Researcher: The target is a DUF7352 domain-containing protein from Bacillota.

Target sequence: MRTIYKYPLETADTQIIEVPGIFGFGNSFNKQFLCIDVQYGAPCLWCVVDTDSKQKRKIKLRIVGTGNPMPEFLGNEDYLGSYQLLEGQFVGHIFVEDIIEE

Starting nanobody, numbered sequentially like the target: QVQLQESGGGLVQAGGSLRLSCAASGNISKAVSTGWYRQAPGKERELVASILSIGFEYYADSVKGRFTISRDNAKNTVYLQMNSLKPEDTAVYYCAALLIISTGGGPGEGEPYRYWGQGTQVTVSS

Computed backbone of the complex, before any changes:
Amino acid sequence: MRTIYKYPLETADTQIIEVPGIFGFGNSFNKQFLCIDVQYGAPCLWCVVDTDSKQKRKIKLRIVGTGNPMPEFLGNEDYLGSYQLLEGQFVGHIFVEDIIEE
Amino acid sequence: QVQLQESGGGLVQAGGSLRLSCAASGNISKAVSTGWYRQAPGKERELVASILSIGFEYYADSVKGRFTISRDNAKNTVYLQMNSLKPEDTAVYYCAALLIISTGGGPGEGEPYRYWGQGTQVTVSS
């Protein structure tokens, strides 16, 4: 079944989420990552998933704070969105760092 | 699941120092945030200091430069060093930790949940 999962996120530099099935409709792979928002003080990522998929993909996420050095291996096209905590005093920018097959 | 216990409160003269400790019964090293709130009589609870898992520290303007938050992950403990205390710092101080807890064990099944301690009284005499 195609549905939408919520992934509450750690505020660590990196973390891995497991996404059941990752779909591209044509060349729309990144469009499975819908938005980033904050619920109850925690950043969350919403994704389109397929709950019938037997394959899960591990997505390594990287958070870069505003004003902090961006790793050279990250491209602007890897960007998923941003969130604000502490009434805007901390802004985290989320990138896909790696997609780990199997 | 996680229990938080504050200690280190008490009576102190203005200009003095106290160190508050918050011991956790579970792992708080990956908490979204861990911090200290305070509530004076007749006032709303306010955030005093917070530390994010990435290490970003926040301080309320009223305590900036006087208070320091720190974390010892090996001891599952968060500290608040309070220096140059003023009578207006008198309050019950609460430890809080915002964690992501599993609600069903599947991917995307976590929920944010904030745990609170019972509070410790800090009284600053003039």
């Amino acid at each position: 079944m195609r549905t939408i999962y919520k992934y509450p996120l750690e505020t660590a530099d990196t973390q891995i989420i497991e996404v059941p099935g990752i779909f591209g409709f044509g060349n729309s792979f990144n469009k499975q990552f819908l938005c980033i928002d904050v619920q109850y003080g925690a950043p969350c990522l919403w994704c389109v998933v397929d709950t019938d998929s037997k394959q899960k993909r591990k997505i390594k996420l990287r958070i870069v704070g505003t004003g902090n050095p961006m790793p050279e291996f990250l491209g602007n096209e890897d960007y998923l969105g941003s969130y604000q905590l502490l009434e805007g005093q901390f802004v985290g920018h989320i990138f896909v760092e790696d997609i780990i097959e199997e | 699941q996680v229990q938080l216990q504050e200690s280190g409160g008490g009576l102190v003269q203005a200009g003095g120092s106290l160190r508050l400790s918050c011991a956790a019964s579970g792992n708080i090293s990956k908490a979204v945030s861990t911090g200290w709130y305070r509530q004076a009589p007749g006032k709303e609870r306010e955030l005093v200091a917070s530390i994010l898992s990435i290490g970003f520290e926040y301080y309320a303007d009223s305590v900036k430069g006087r208070f320091t938050i720190s974390r010892d992950n090996a001891k599952n403990t968060v500290y608040l060093q309070m220096n140059s205390l003023k009578p207006e710092d008198t309050a019950v101080y609460y430890c809080a930790a915002l964690l992501i807890i599993s609600t069903g064990g599947g991917p995307g099944e976590g929920e944010p949940y904030r745990y609170w301690g019972q509070g410790t009284q800090v009284t600053v005499s003039s």

Modeller: All structures and effects on binding here come from prediction, not from laboratory measurement.

Researcher: Tag the variant with lysine in place of the binder's Gly110: better, worse or tie?

Modeller: Better, by prediction. This CDR3 glycine only grazes the target's Lys6 and Pro8, whereas lysine rests against Pro8, and the binder's Pro107 gains contact with the target's Pro20. The added packing probably helps. Lys110 joins the baseline.

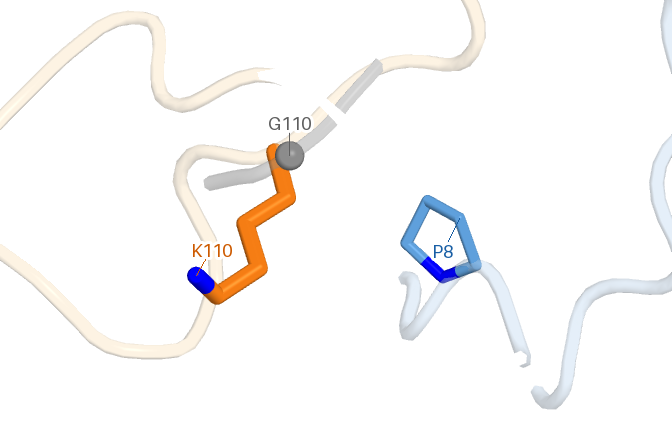
Lysine in place of Gly110 by the target's Pro8, with the old residue gray, the new one orange and the target blue. Only one of the repeated predictions is pictured each time, with dashes for its possible hydrogen bonds; the discussion ignores those that don't recur across predictions.

Researcher: Assess whether asparagine in place of Ile54 damages binding.

Modeller: It doesn't; predicted binding improves greatly. In CDR2, isoleucine lies against the target's Asp13 and Phe90 and makes a backbone hydrogen bond with its Thr11. Asparagine keeps that bond, adds another to the Thr11 backbone and touches Ala12 instead. A polar amide seems to suit this loop's backbone. Asn54 carries forward.

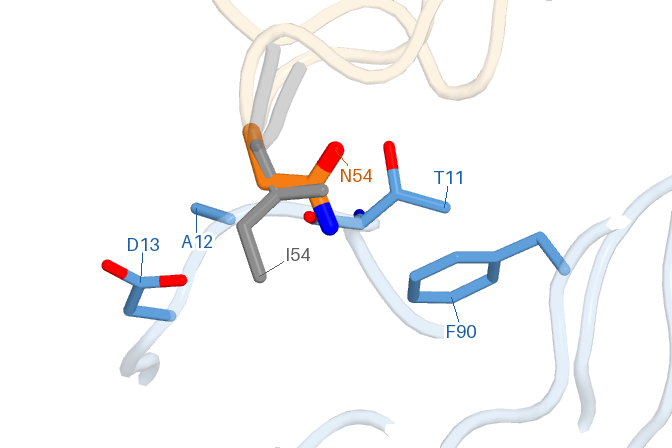
Asparagine in place of Ile54, with the target's Thr11, Ala12, Asp13 and Phe90.

Researcher: True or false: with glutamine in place of Ile100, the binder no longer binds as well as the baseline.

Modeller: True, it is predicted to bind far less well. This CDR3 isoleucine lies along the target's Pro8, Leu9 and Glu10. Glutamine yields no reliable pose, so losing a hydrophobic fit is only a possible explanation.

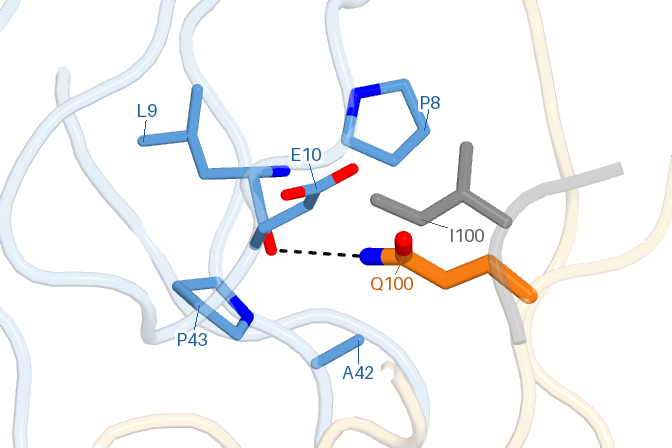
Glutamine in place of Ile100, with the target's Pro8, Leu9, Glu10, Ala42 and Pro43.

Researcher: Asparagine in place of Ser53: keep or toss?

Modeller: Either; predicted binding is about the same. Both CDR2 residues touch the target's Thr11 and make a backbone hydrogen bond to it. Asparagine also reaches Ala12, while the binder's Lys30 leaves the target's Glu10. The baseline keeps serine.

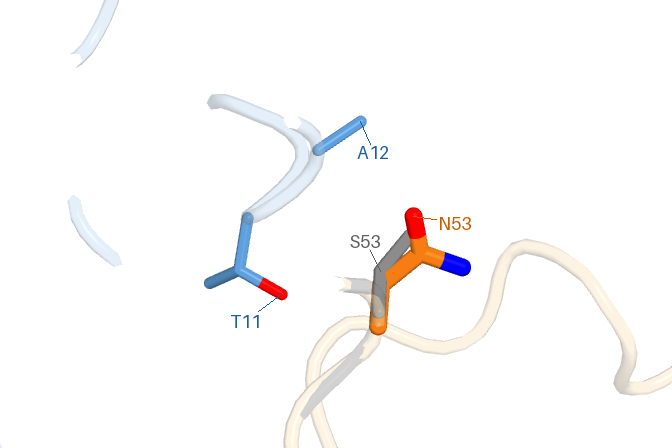
Asparagine in place of Ser53, with the target's Thr11 and Ala12.

Researcher: Is arginine in place of Tyr58 worth pursuing?

Modeller: No, it is predicted to bind far worse. The CDR2 tyrosine sits against the target's Leu86 and Gln89. The arginine variant cannot be placed with confidence; a flexible, charged chain may be a poor substitute for the flat ring.

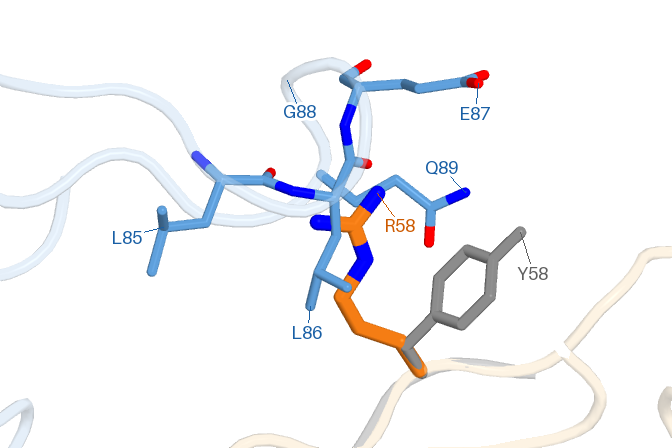
Arginine in place of Tyr58, laid onto the baseline pose, with the target's Leu85 through Gln89.

Researcher: With valine in place of Ile100, does the binder hold on as well as before?

Modeller: No, its modelled hold is weaker. Valine, one carbon smaller, still meets the target's Pro8 but loses Leu9 and Glu10. Taken with glutamine, this suggests the position needs both reach and hydrophobic character.

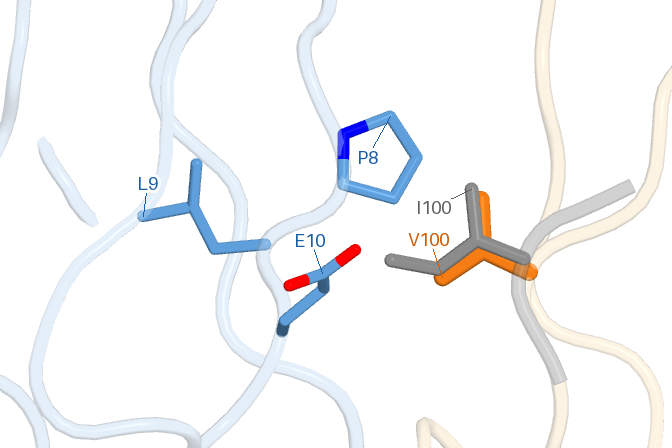
Valine in place of Ile100, with the target's Pro8, Leu9 and Glu10.

Researcher: Better, worse or tie for methionine in place of Leu52?

Modeller: A predicted tie. This CDR2 leucine contacts the target's Leu85, Leu86 and Phe90; methionine trades Leu86 for Thr11. The binder's Val32 also gains contact with Thr11, while its Arg114 loses a hydrogen bond to the backbone of the target's Tyr40. These shifts apparently balance, and leucine stays.

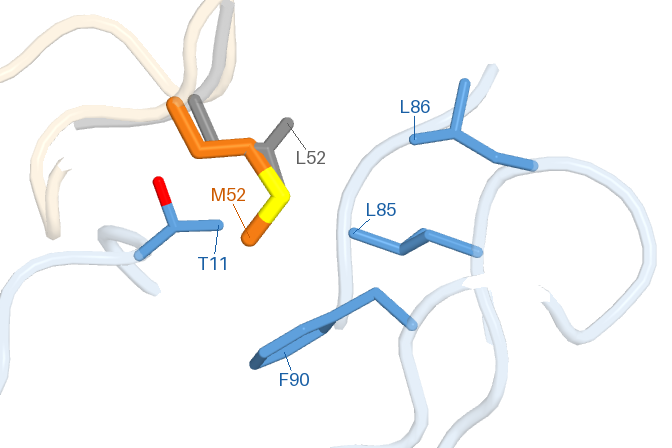
Methionine in place of Leu52, with the target's Thr11, Leu85, Leu86 and Phe90.

Researcher: Does glutamine in place of Tyr58 damage binding?

Modeller: It does; predicted binding suffers badly. The binder adopts a different pose, with glutamine hydrogen bonding to the backbone of the target's Leu9 instead of lying on Leu86 and Gln89. The ring may help set the binder's orientation.

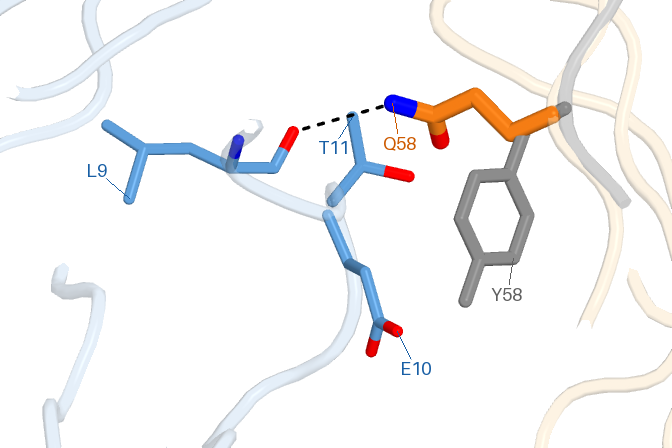
Glutamine in place of Tyr58, with the old binder laid onto the new pose, by the target's Leu9, Glu10 and Thr11.

Researcher: True or false: tryptophan in place of Leu98 leaves binding below the baseline.

Modeller: True, far below in the prediction. The CDR3 leucine fits against the target's Gly41 and Ala42. Tryptophan meets Tyr40 and Gly41 instead, and the binder's Arg114 loses its bond to Tyr40. That bond also goes in the methionine tie, so the ring's bulk is the likelier problem.

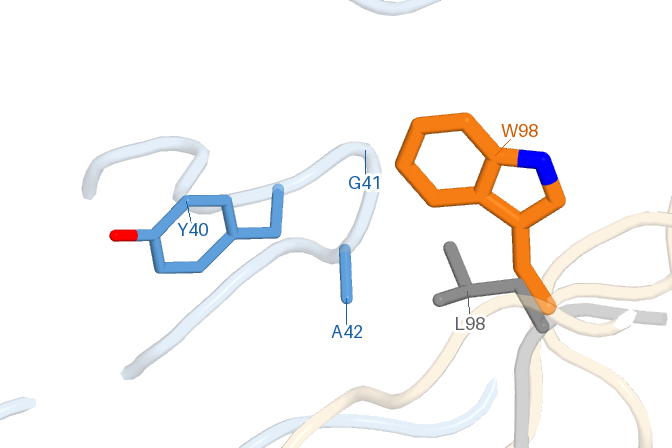
Tryptophan in place of Leu98, with the target's Tyr40, Gly41 and Ala42.

Researcher: Keep or toss leucine in place of Val32?

Modeller: Toss; computed binding worsens sharply. This CDR1 valine touches the target's Ala42 and makes a backbone hydrogen bond to Thr11. Leucine keeps both and also presses on Glu10 and Thr11, but the binder's Lys30 and Leu52 lose the target's Glu10 and Leu85, respectively. The larger side chain may push neighbouring surfaces apart.

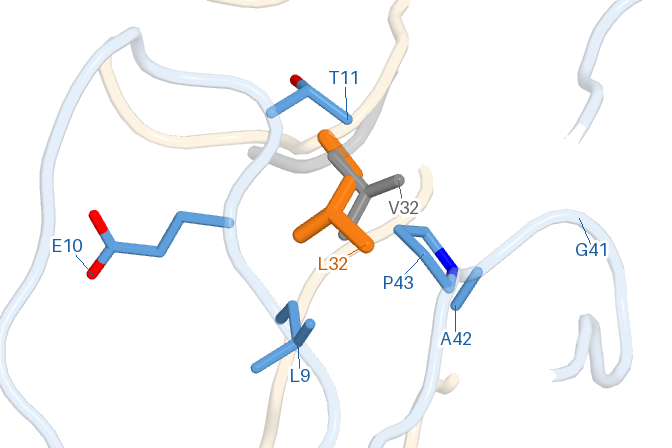
Leucine in place of Val32, with the target's Leu9 through Thr11 and Gly41 through Pro43.

Researcher: Is glycine in place of Ala31 worth pursuing?

Modeller: Yes, it is predicted to bind better. The CDR1 alanine hardly reaches the target's Thr11, while glycine forms a backbone-to-backbone hydrogen bond with it. The binder's Val32 gains the target's Pro43, though Lys30 slips off the target's Glu10. Glycine's flexibility plausibly lets the loop settle closer. Gly31 enters the baseline.

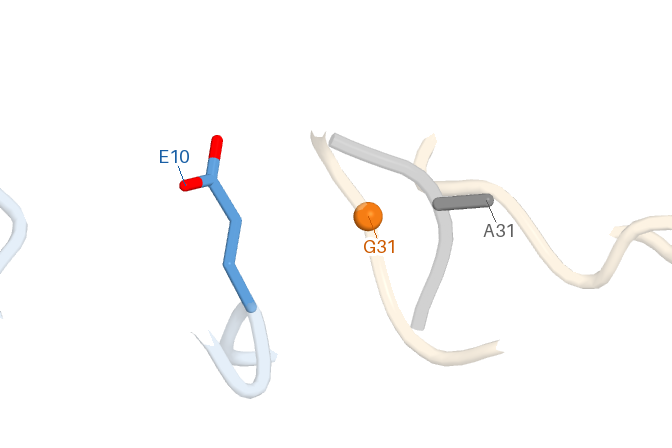
Glycine in place of Ala31, with the target's Glu10.

Researcher: Does the variant with arginine in place of Phe56 hold on as well?

Modeller: No, it is expected to hold less well. The CDR2 phenylalanine covers the target's Leu86, Gln89 and Phe90. Arginine retains only Phe90 and hydrogen bonds to the target's Asn68, which apparently does not repay the lost packing.

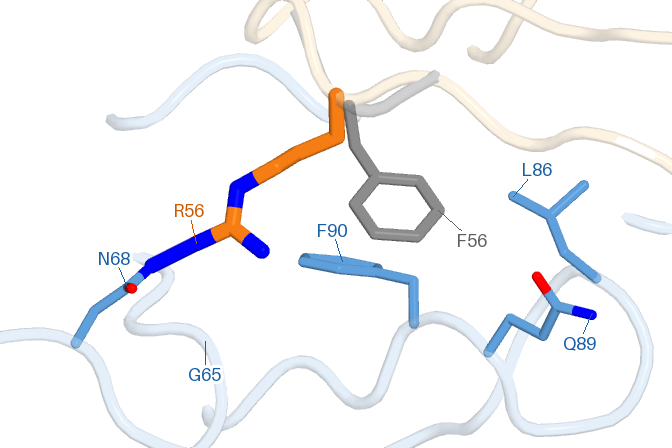
Arginine in place of Phe56, with the target's Gly65, Asn68, Leu86, Gln89 and Phe90.

Researcher: Tag arginine in place of Tyr58, now on the Gly31 baseline: better, worse or tie?

Modeller: Far worse, by prediction. Once more no dependable pose emerges, so the CDR1 mutation does not seem to make up for removing tyrosine from the target's Leu86 and Gln89.

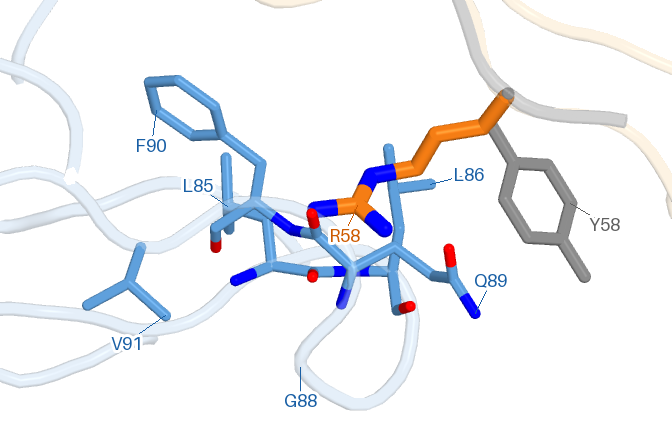
Arginine in place of Tyr58, laid onto the baseline pose, with the target's Leu85, Leu86 and Gly88 through Val91.

Researcher: Assess whether tryptophan in place of Glu111 harms binding.

Modeller: It does; modelled binding falls steeply. The CDR3 glutamate forms a salt bridge with the target's Lys6, which neutral tryptophan cannot; it lies against the target's Gly67 instead. The binder's Gly31 also loses its bond to Thr11, and Val32 leaves the target's Ala42 and Pro43. Lost charge and added bulk could both contribute.

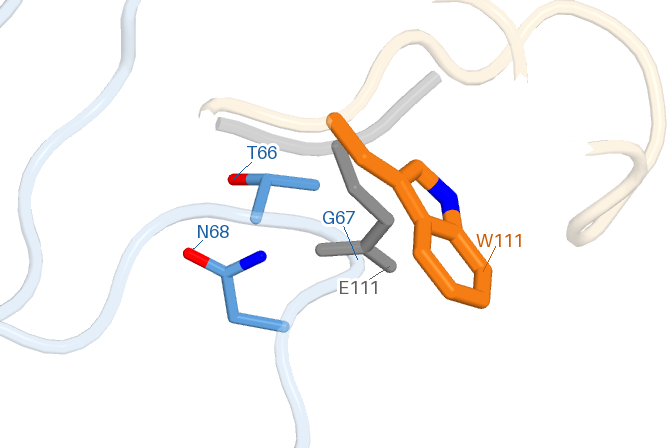
Tryptophan in place of Glu111, with the old binder laid onto the new pose, by the target's Thr66, Gly67 and Asn68.

Researcher: True or false: with phenylalanine in place of Leu52, the binder falls short of the baseline.

Modeller: False; it is predicted to bind about as well. In this baseline leucine contacts the target's Thr11, Leu85, Leu86 and Phe90, and so does phenylalanine, although the binder's Phe56 loses Leu86. The site seems to accept varied hydrophobic shapes. Leucine remains.

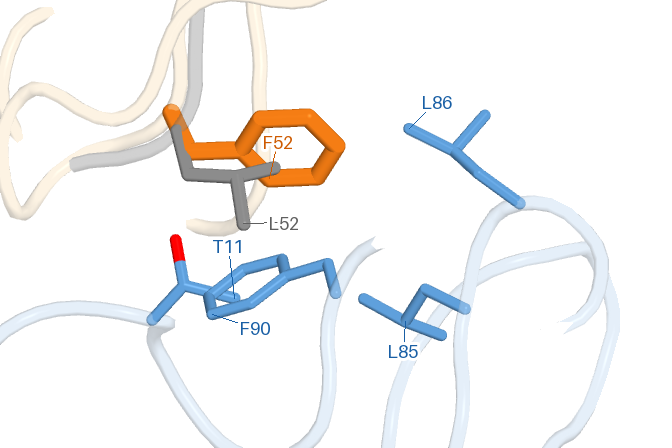
Phenylalanine in place of Leu52, with the target's Thr11, Leu85, Leu86 and Phe90.

Researcher: Glutamate in place of Lys30: keep or toss?

Modeller: Either; computed binding hardly changes. This CDR1 lysine now only brushes the target's Glu10. Glutamate puts a like charge near it without evident cost, perhaps because the position is peripheral. Lysine stays.

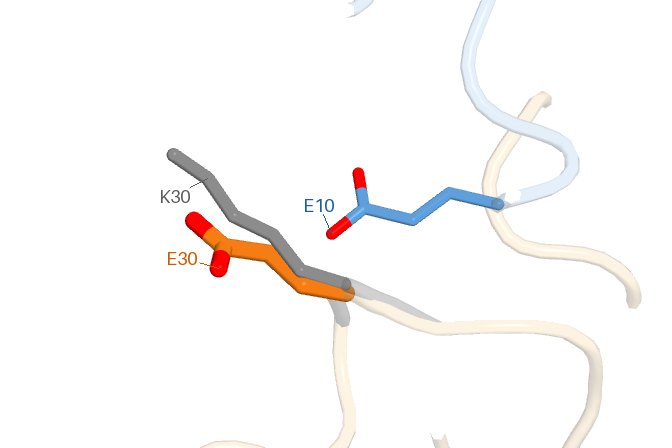
Glutamate in place of Lys30, with the target's Glu10.

Researcher: Which design is best overall?

Modeller: The one combining Gly31, Asn54 and Lys110. It has a confidently modelled interface and is predicted to bind far better than the starting nanobody.

Final sequence: QVQLQESGGGLVQAGGSLRLSCAASGNISKGVSTGWYRQAPGKERELVASILSNGFEYYADSVKGRFTISRDNAKNTVYLQMNSLKPEDTAVYYCAALLIISTGGGPGEKEPYRYWGQGTQVTVSS

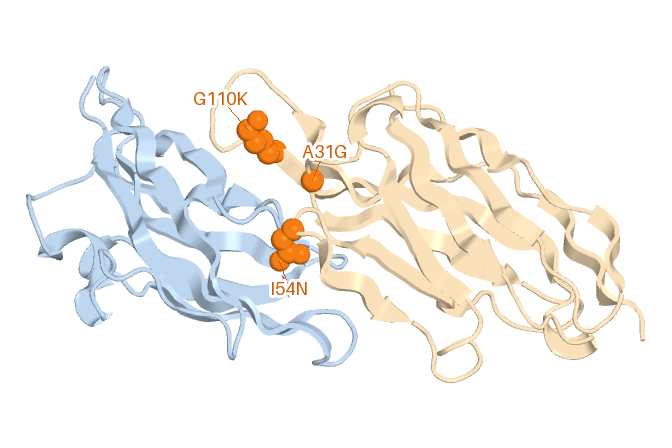
The final complex, with the target pale blue, the binder pale orange and the side chains that differ from the start as orange spheres.

Researcher: What does this target want from a binder?

Modeller: The predictions favor backbone hydrogen bonds to the target's Thr11 loop from binder residues 31, 32, 53 and 54, with glycine at 31, compact valine at 32 and asparagine at 54.

Over the target's Leu86, Gln89 and Phe90, they favor the binder's aromatic Phe56 and Tyr58, alongside leucine, methionine or phenylalanine at 52. In CDR3 they favor Leu98 against the target's Gly41 and Ala42, Ile100 along its Pro8 to Glu10, Lys110 on its Pro8, and Glu111 paired with its Lys6.

They disfavor extra bulk at binder positions 32 and 98, a shorter or polar side chain at 100, polar or charged replacements for the rings at 56 and 58, and trading the salt bridge at 111 for a large aromatic.